Minibinder design against a Pseudonocardiaceae polyketide cyclase

Target, a polyketide cyclase from Pseudonocardiaceae (possibly one domain of it): MNRYRFRSLWTVRAAAGDVFDVVTDPGTYPLWWPDIHGVGRIDDDTAEVVCRSVLPYALTFRMHRAEQDLDRGRMMIGMTGDLEGFCRSTVVPGRRTVTLEITQDVIVNKPLLRALAPVARPVFRANHAAMMWRGQRGLRGFLKH

Starting binder, 63 residues: SREEELRRIFAEALEAMMRSDDDEEVEEIFERLKEETGLPAMEARRRLLEAFLRAARERRRNQ

Folding the sequences together gives this model.
Amino acid sequence: MNRYRFRSLWTVRAAAGDVFDVVTDPGTYPLWWPDIHGVGRIDDDTAEVVCRSVLPYALTFRMHRAEQDLDRGRMMIGMTGDLEGFCRSTVVPGRRTVTLEITQDVIVNKPLLRALAPVARPVFRANHAAMMWRGQRGLRGFLKH
Amino acid sequence: SREEELRRIFAEALEAMMRSDDDEEVEEIFERLKEETGLPAMEARRRLLEAFLRAARERRRNQ
């Protein structure tokens, strides 16, 4: 009930290396991803993220670099805190566009959201989709020229 | 009216739940909601969701 699996495909007209560099640097997220309000560096592989959407709550969680393979365009981030689980991404090059394949498997640890889940799961899924749409749009804008 | 009273009760409970990081505390608030209102669990959850969405709309209007 409190576990969610998401899959997203982002497309961006940019070099695969540029997409990889931006997506693997959480410090840039507040610059292009409206729902990411703050990112604080903990160490070379760990950052704390504050995420807010249109819903009246904030999620604070740490992201930890679990895998980063530039040659294969793969990255995996572990999460702890208000979100627990992982996010896996692959950058797939194309002729004019790059596809960023994103899968997320998370447990929501916020007590209110756990209490609402029996009736609110579709709302939370729709909210996640909206946040991802805004992220794709933001990344496209950030990488233009 | 009964509906206005219920909206107030659930908005108050929502505020308390939003401040909590403790599942046990949130569960206690929810159990109290069911006892005070006499509502079945799923109806109480639906009304809590309604309060949540109302808060979201008010937050957007104020930003």

The site on the target has two parts: a loop carrying R52, V54, L55, P56 and Y57, and a largely helical, hydrophobic stretch from K110 to F124. The binder has three helices. Its third lies across both parts, while the end of the first and the start of the second meet target K110, P111, L112 and R114.

All structures and binding effects here are computed, not measured. Each design is compared with the working design, the best so far, which at first is the starting binder. Changes are always to binder residues.

Design 1. Together, D21R and L49G render the binder far less sticky toward the target in the prediction. Loop residue D21 gives up its salt bridge with target K110, and the arginine pairs with target D82 as the binder shifts position. In the third helix, glycine removes the side chain that rested on target V119 and A120, and may also loosen the helix. Either change could be responsible, and neither is kept.

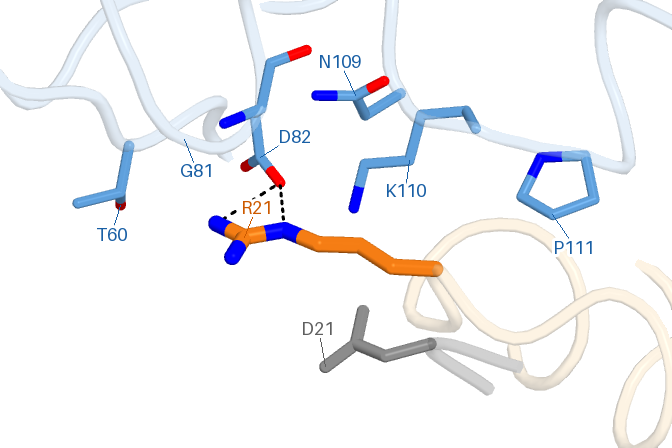
D21R near target D82, K110 and P111, with the old side chain in gray, the new one in orange and target residues in blue. Throughout, dashed lines are the polar contacts of just the one model drawn; a bond that most other predictions lack is treated as absent in the text.

Design 2. Consider D21V with R59M, which tends to leave predicted binding about where it was. Valine loses the salt bridge to target K110. Near the end of the third helix, methionine removes a positive charge beside target R52 and a hydrogen bond to the target L55 backbone, while lying against L55 and P56. The effects may cancel or may each be small. The working design stands.

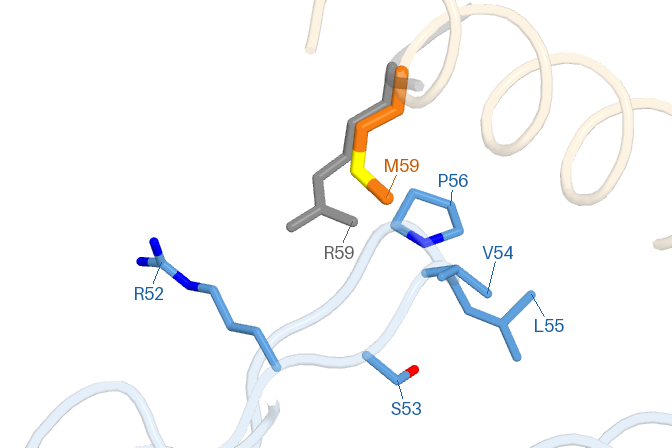
R59M beside target R52, L55 and P56.

Design 3. L49I leaves the design a far weaker predicted binder. The leucine sits on target V119 and A120, whereas with isoleucine no reliable complex emerges. The two side chains are isomers, so shape is the likely issue: isoleucine branches next to the backbone and may fit poorly where the helix meets the target. L49 stays.

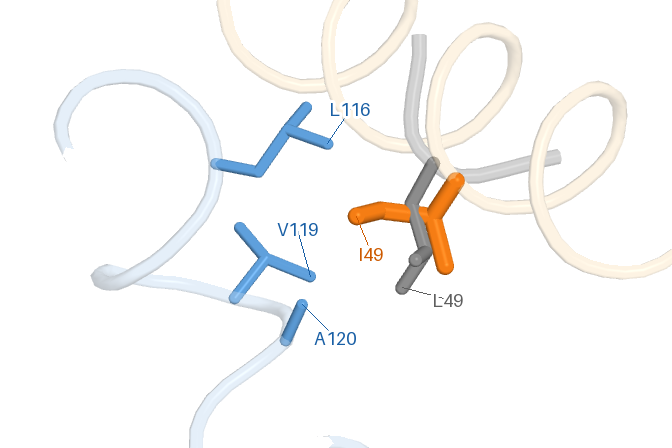
L49I with target L116, V119 and A120.

Design 4. The M42V form of the binder is expected to grip the target less tightly. Methionine reaches from the third helix to target V119, which the shorter valine only grazes. The position appears to need a side chain long enough to span that gap, and M42 is retained.

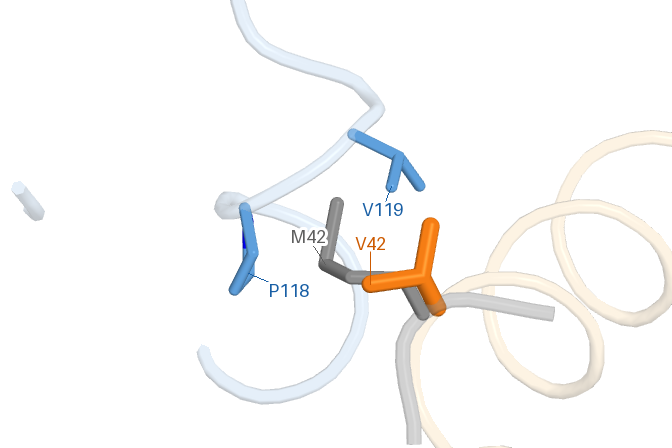
M42V opposite target P118 and V119.

Design 5. D22Y and A56K together make the modelled binder far less sticky, with no dependable placement on the target. Binder D22 is a loop residue at the fringe of target P111, while binder A56 fits against target L55 and P56. A long, charged lysine could crowd that hydrophobic spot, but the tyrosine may also contribute. Both are dropped.

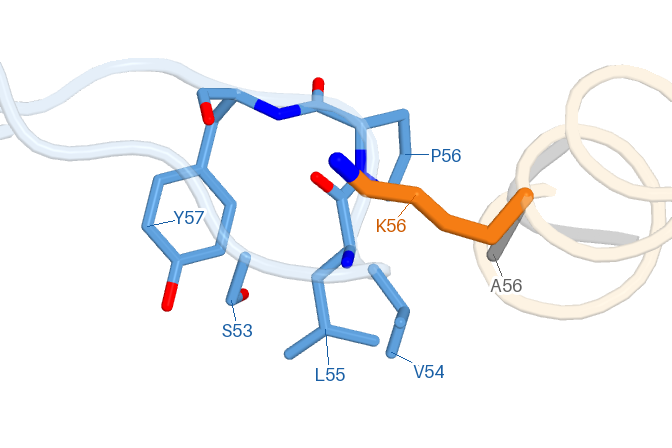
A56K laid onto the earlier design's pose, next to target V54, L55 and P56.

Design 6. Consider L14I, which tends to worsen predicted binding. Leucine in the first helix rests on target L112, and isoleucine hardly reaches it. Binder F52 also loses target L113 and F124, and binder A55 loses target P56, suggesting that the altered branching disturbs packing beyond the position itself. L14 stays.

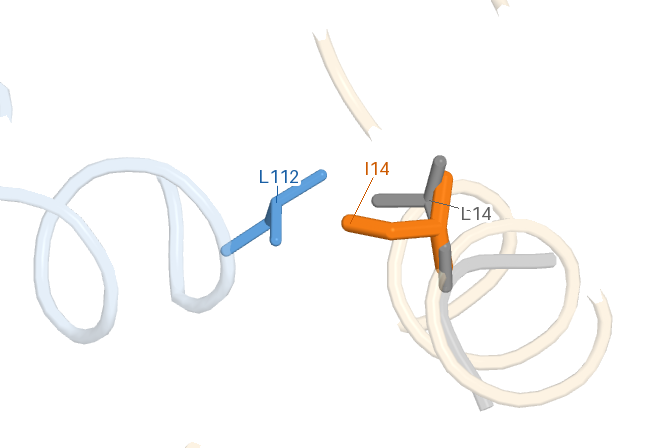
L14I facing target L112.

Design 7. D21L with F52Y leaves a far weaker binder by prediction, and no convincing complex forms. Binder F52 in the third helix nestles among target L55, P56, Y57, L112, L113, L116 and F124, where an added hydroxyl might be buried without a partner. Since losing the D21 salt bridge to target K110 was tolerated in design 2, tyrosine is the likelier cause, though it is not tested alone. Neither change is kept.

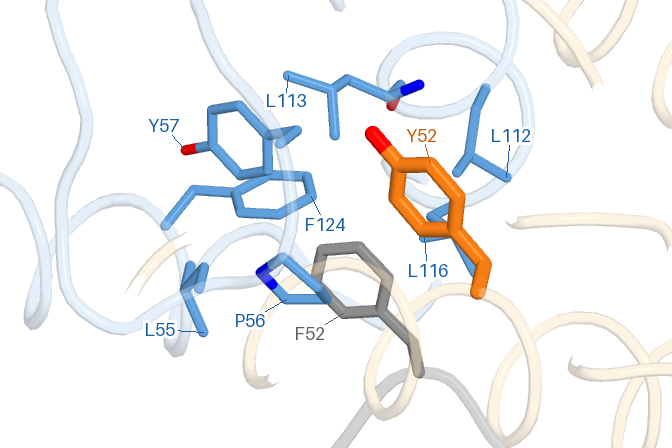
F52Y laid onto the earlier design's pose, among target L55, P56, Y57, L112, L116 and F124.

Design 8. The form with L53M and R60K is predicted to grip the target about as tightly as the working design. Methionine settles onto target L55 and V123, which leucine only brushed, while lysine loses the arginine's contact with target V54. This looks like an even trade at the edge of the third helix's footprint, and it is not adopted.

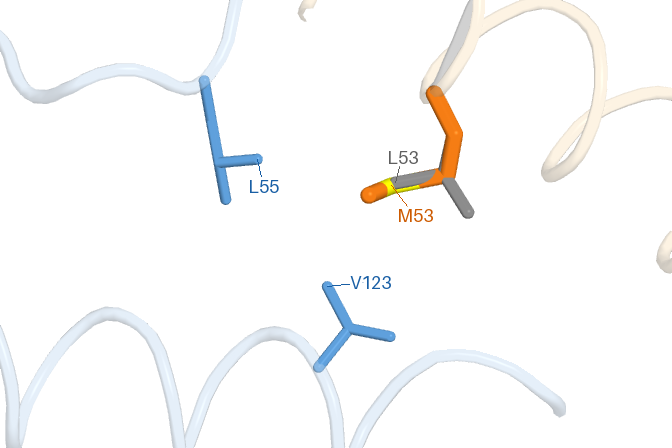
L53M alongside target L55 and V123.

Design 9. In the model, D22S renders the binder stickier toward the target. Aspartate and serine both merely skim target P111, so the contacts do not explain the gain. Serine might suit the turn into the second helix, or ease repulsion within an acidic run of the binder. D22S enters the working design.

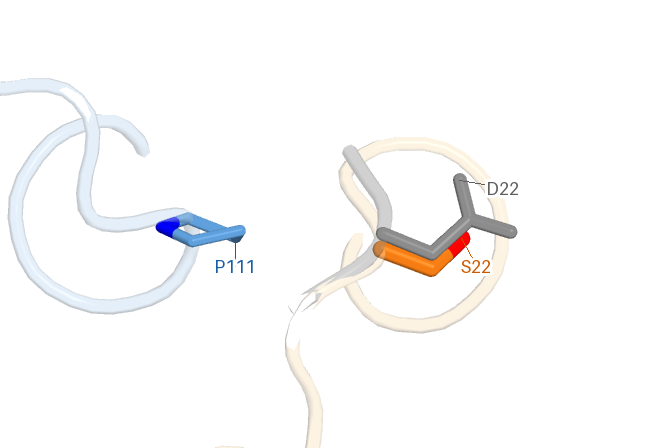
D22S near target P111.

Design 10. Consider L49M with F52N, which is predicted to worsen binding greatly. Methionine keeps target V119 and A120 and adds V123. Asparagine hydrogen-bonds to the target V54 backbone, but of the phenylalanine's hydrophobic partners it retains only L55. Binder M42 also leaves target V119. A polar amide plausibly suits this greasy patch poorly, though the methionine may share the blame. Both are discarded.

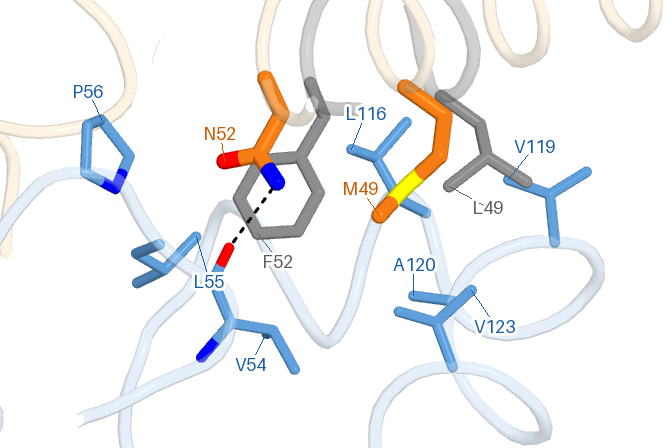
F52N and L49M with target V54, L55, P56, V119, A120 and V123.

Design 11. L49R and L53R leave the design a much weaker binder in the calculation. Both arginines lie against target V119, and position 49 no longer reaches target A120. The binder shifts, pulling its M42 and R45 off V119 and bringing its D21 near the like-charged target D82. Two positive charges probably sit badly on this nonpolar surface, and neither is carried forward.

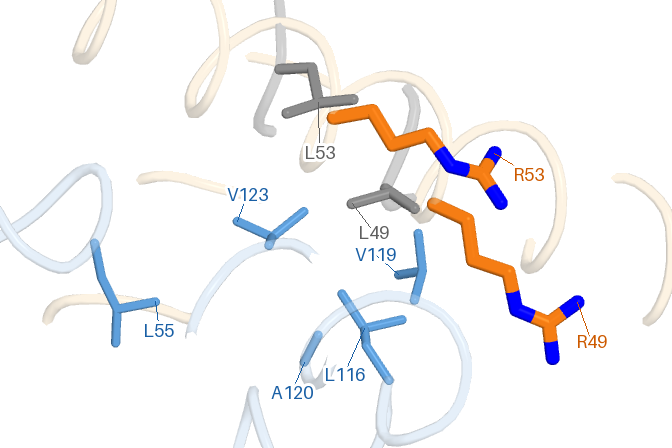
L49R and L53R with target L55, V119, A120 and V123.

Design 12. The L49I form, now carrying D22S, is predicted to grip the target far less tightly. As in design 3, replacing the leucine on target V119 and A120 yields no trustworthy complex. The preference for leucine's shape appears to hold in both backgrounds, and L49 stays.

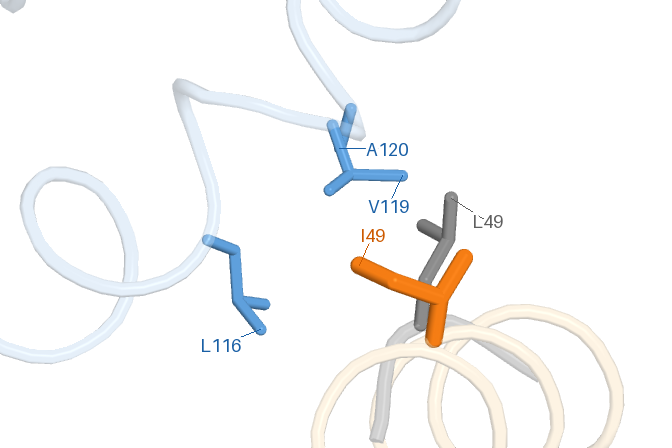
L49I across from target L116, V119 and A120.

Design 13. F52L and R59E together render the modelled binder stickier. Leucine remains hydrophobic but touches only target P56 and Y57. Glutamate gives up the arginine's contacts with target L55 and P56, and turns the repulsion with target R52 into a salt bridge. Binder M42 gains target P118 and binder L49 gains V123, so the smaller leucine may let the helix settle differently. The two contributions cannot be separated, and both changes join the working design.

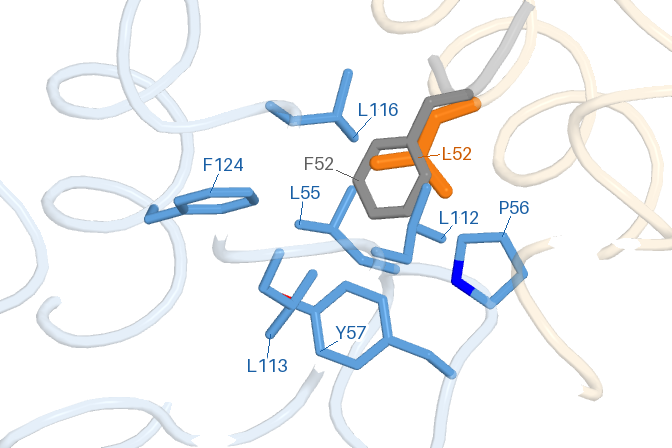
F52L amid target L55, P56, Y57, L112, L116 and F124.

Design 14. Consider L48A with A56Y, which tends to worsen computed binding. In the third helix, alanine largely gives up the leucine's contact with target L116, while the bulky tyrosine touches target L55 just as A56 did. Binder M42 and R45 lose target P118, and binder L14 loses target L112. A gap at one position or crowding at the other could explain this. Neither change is kept.

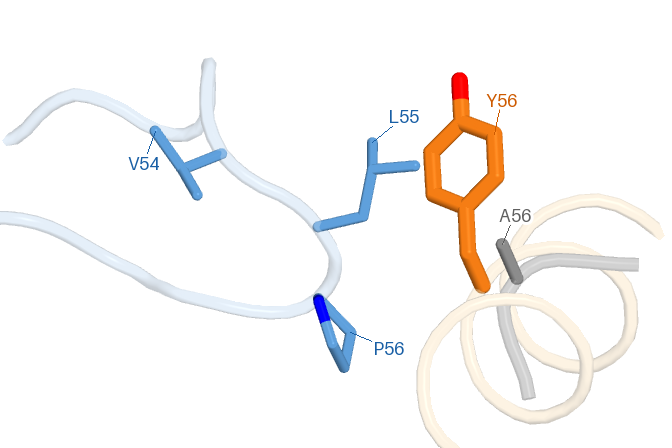
A56Y beside target V54, L55 and P56.

Design 15. R45K leaves the design a weaker predicted binder. Arginine in the third helix hydrogen-bonds to the target A115 backbone and lies over P118 and V119. Lysine keeps the charge and bonds to the backbone of both A115 and A117, but loses P118. Arginine's broad, flat end may fit here better, although the contacts alone do not settle it. R45 stays.

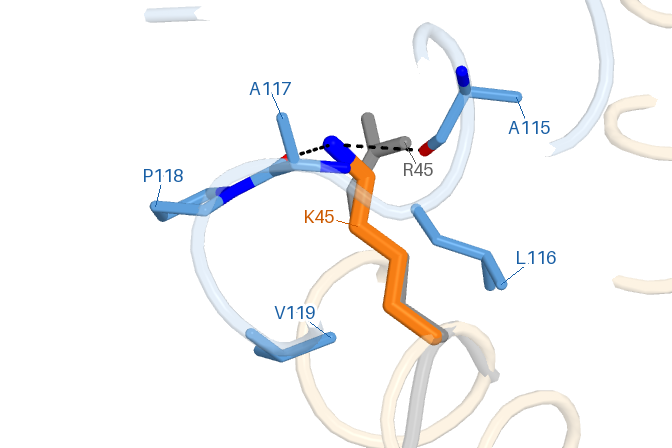
R45K with target A115, A117, P118 and V119.

Design 16. The form with D23V and R45E is expected to grip far less tightly, and no credible binding position is found. Valine at the start of the second helix cannot replace the salt bridge from D23 to target R114. Glutamate cannot donate a hydrogen bond to the target A115 backbone as R45 does. Either loss could be decisive, and both changes are rejected.

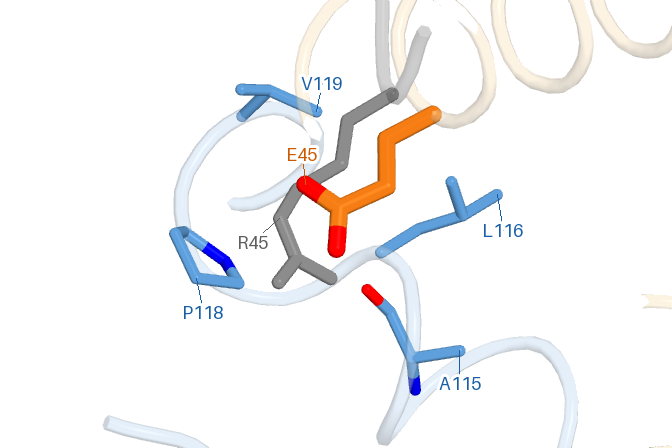
R45E near target A115, P118 and V119.

Design 17. M18I and F30I together render the binder stickier in the prediction. In the first helix, I18 keeps the methionine's contact with target P56 but loses L112. In the second, I30 just grazes target A115, where phenylalanine had no consistent contact. Binder L14 also leaves target L112, and R45 leaves target P118. The contacts do not account for the gain, which might come from the binder's internal packing. Both changes enter the working design.

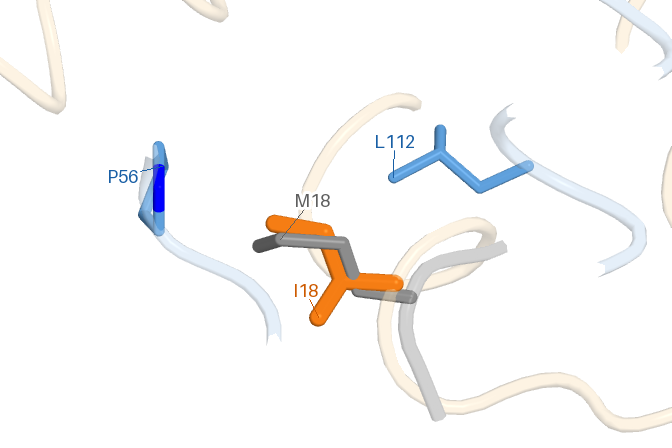
M18I with target P56 and L112.

Design 18. Consider S20A with E59A, which tends to leave predicted binding roughly alone. Loop position 20 only skims target P111 with either side chain, while A59 loses the salt bridge to target R52. Unless S20A compensates, that bridge is worth little, which hints that the gain in design 13 came from F52L or from removing the arginine. The working design is unchanged.

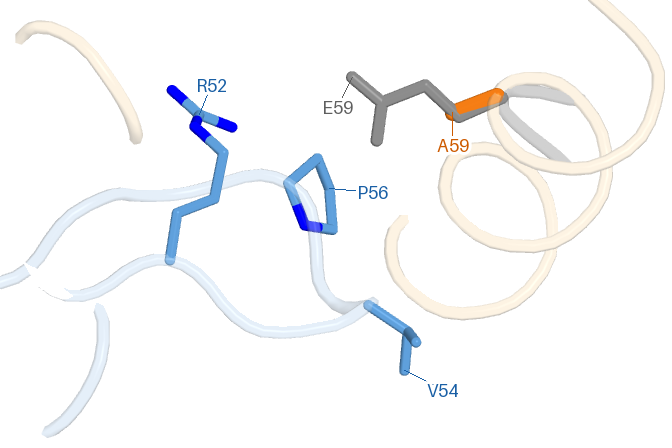
E59A near target R52, V54 and P56.

The best overall is design 17, which carries M18I, D22S, F30I, F52L and R59E. It is predicted to bind far better than the starting binder, with a well-defined modelled interface.

Final binder: SREEELRRIFAEALEAMIRSDSDEEVEEIIERLKEETGLPAMEARRRLLEALLRAAREERRNQ

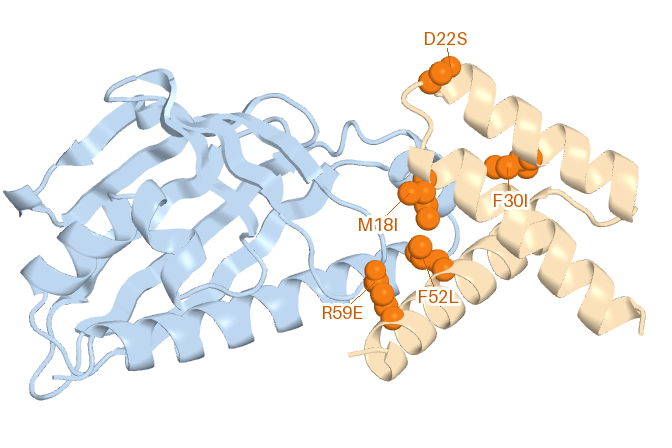
The final complex, with the target in pale blue, the binder in pale orange and side chains that differ from the start as orange spheres.

For this target, the predictions favor a hydrophobic face on the binder's third helix. It needs leucine at 49 against target V119, A120 and V123, and the reach of methionine at 42 against P118 and V119. Nonpolar L52 meets target P56 and Y57. L48 on target L116 and a small A56 on target L55 are worth keeping, though they were only changed in pairs. The other helices add M17 on target L112, I18 on P56 and V26 on P111, with leucine preferred at 14 and isoleucine at 30 favored alongside I18.

Among polar positions, the predictions favor arginine at 45 for the target A115 backbone, serine at 22 and, less certainly, aspartate at 23 for target R114. Position 59 appears to accept an acidic or neutral side chain beside target R52. They argue against isoleucine at 14 or 49, valine at 42 and lysine at 45. Paired changes also suggest avoiding polar groups at 52, bulk at 56 and charges on the hydrophobic face at 49 and 53.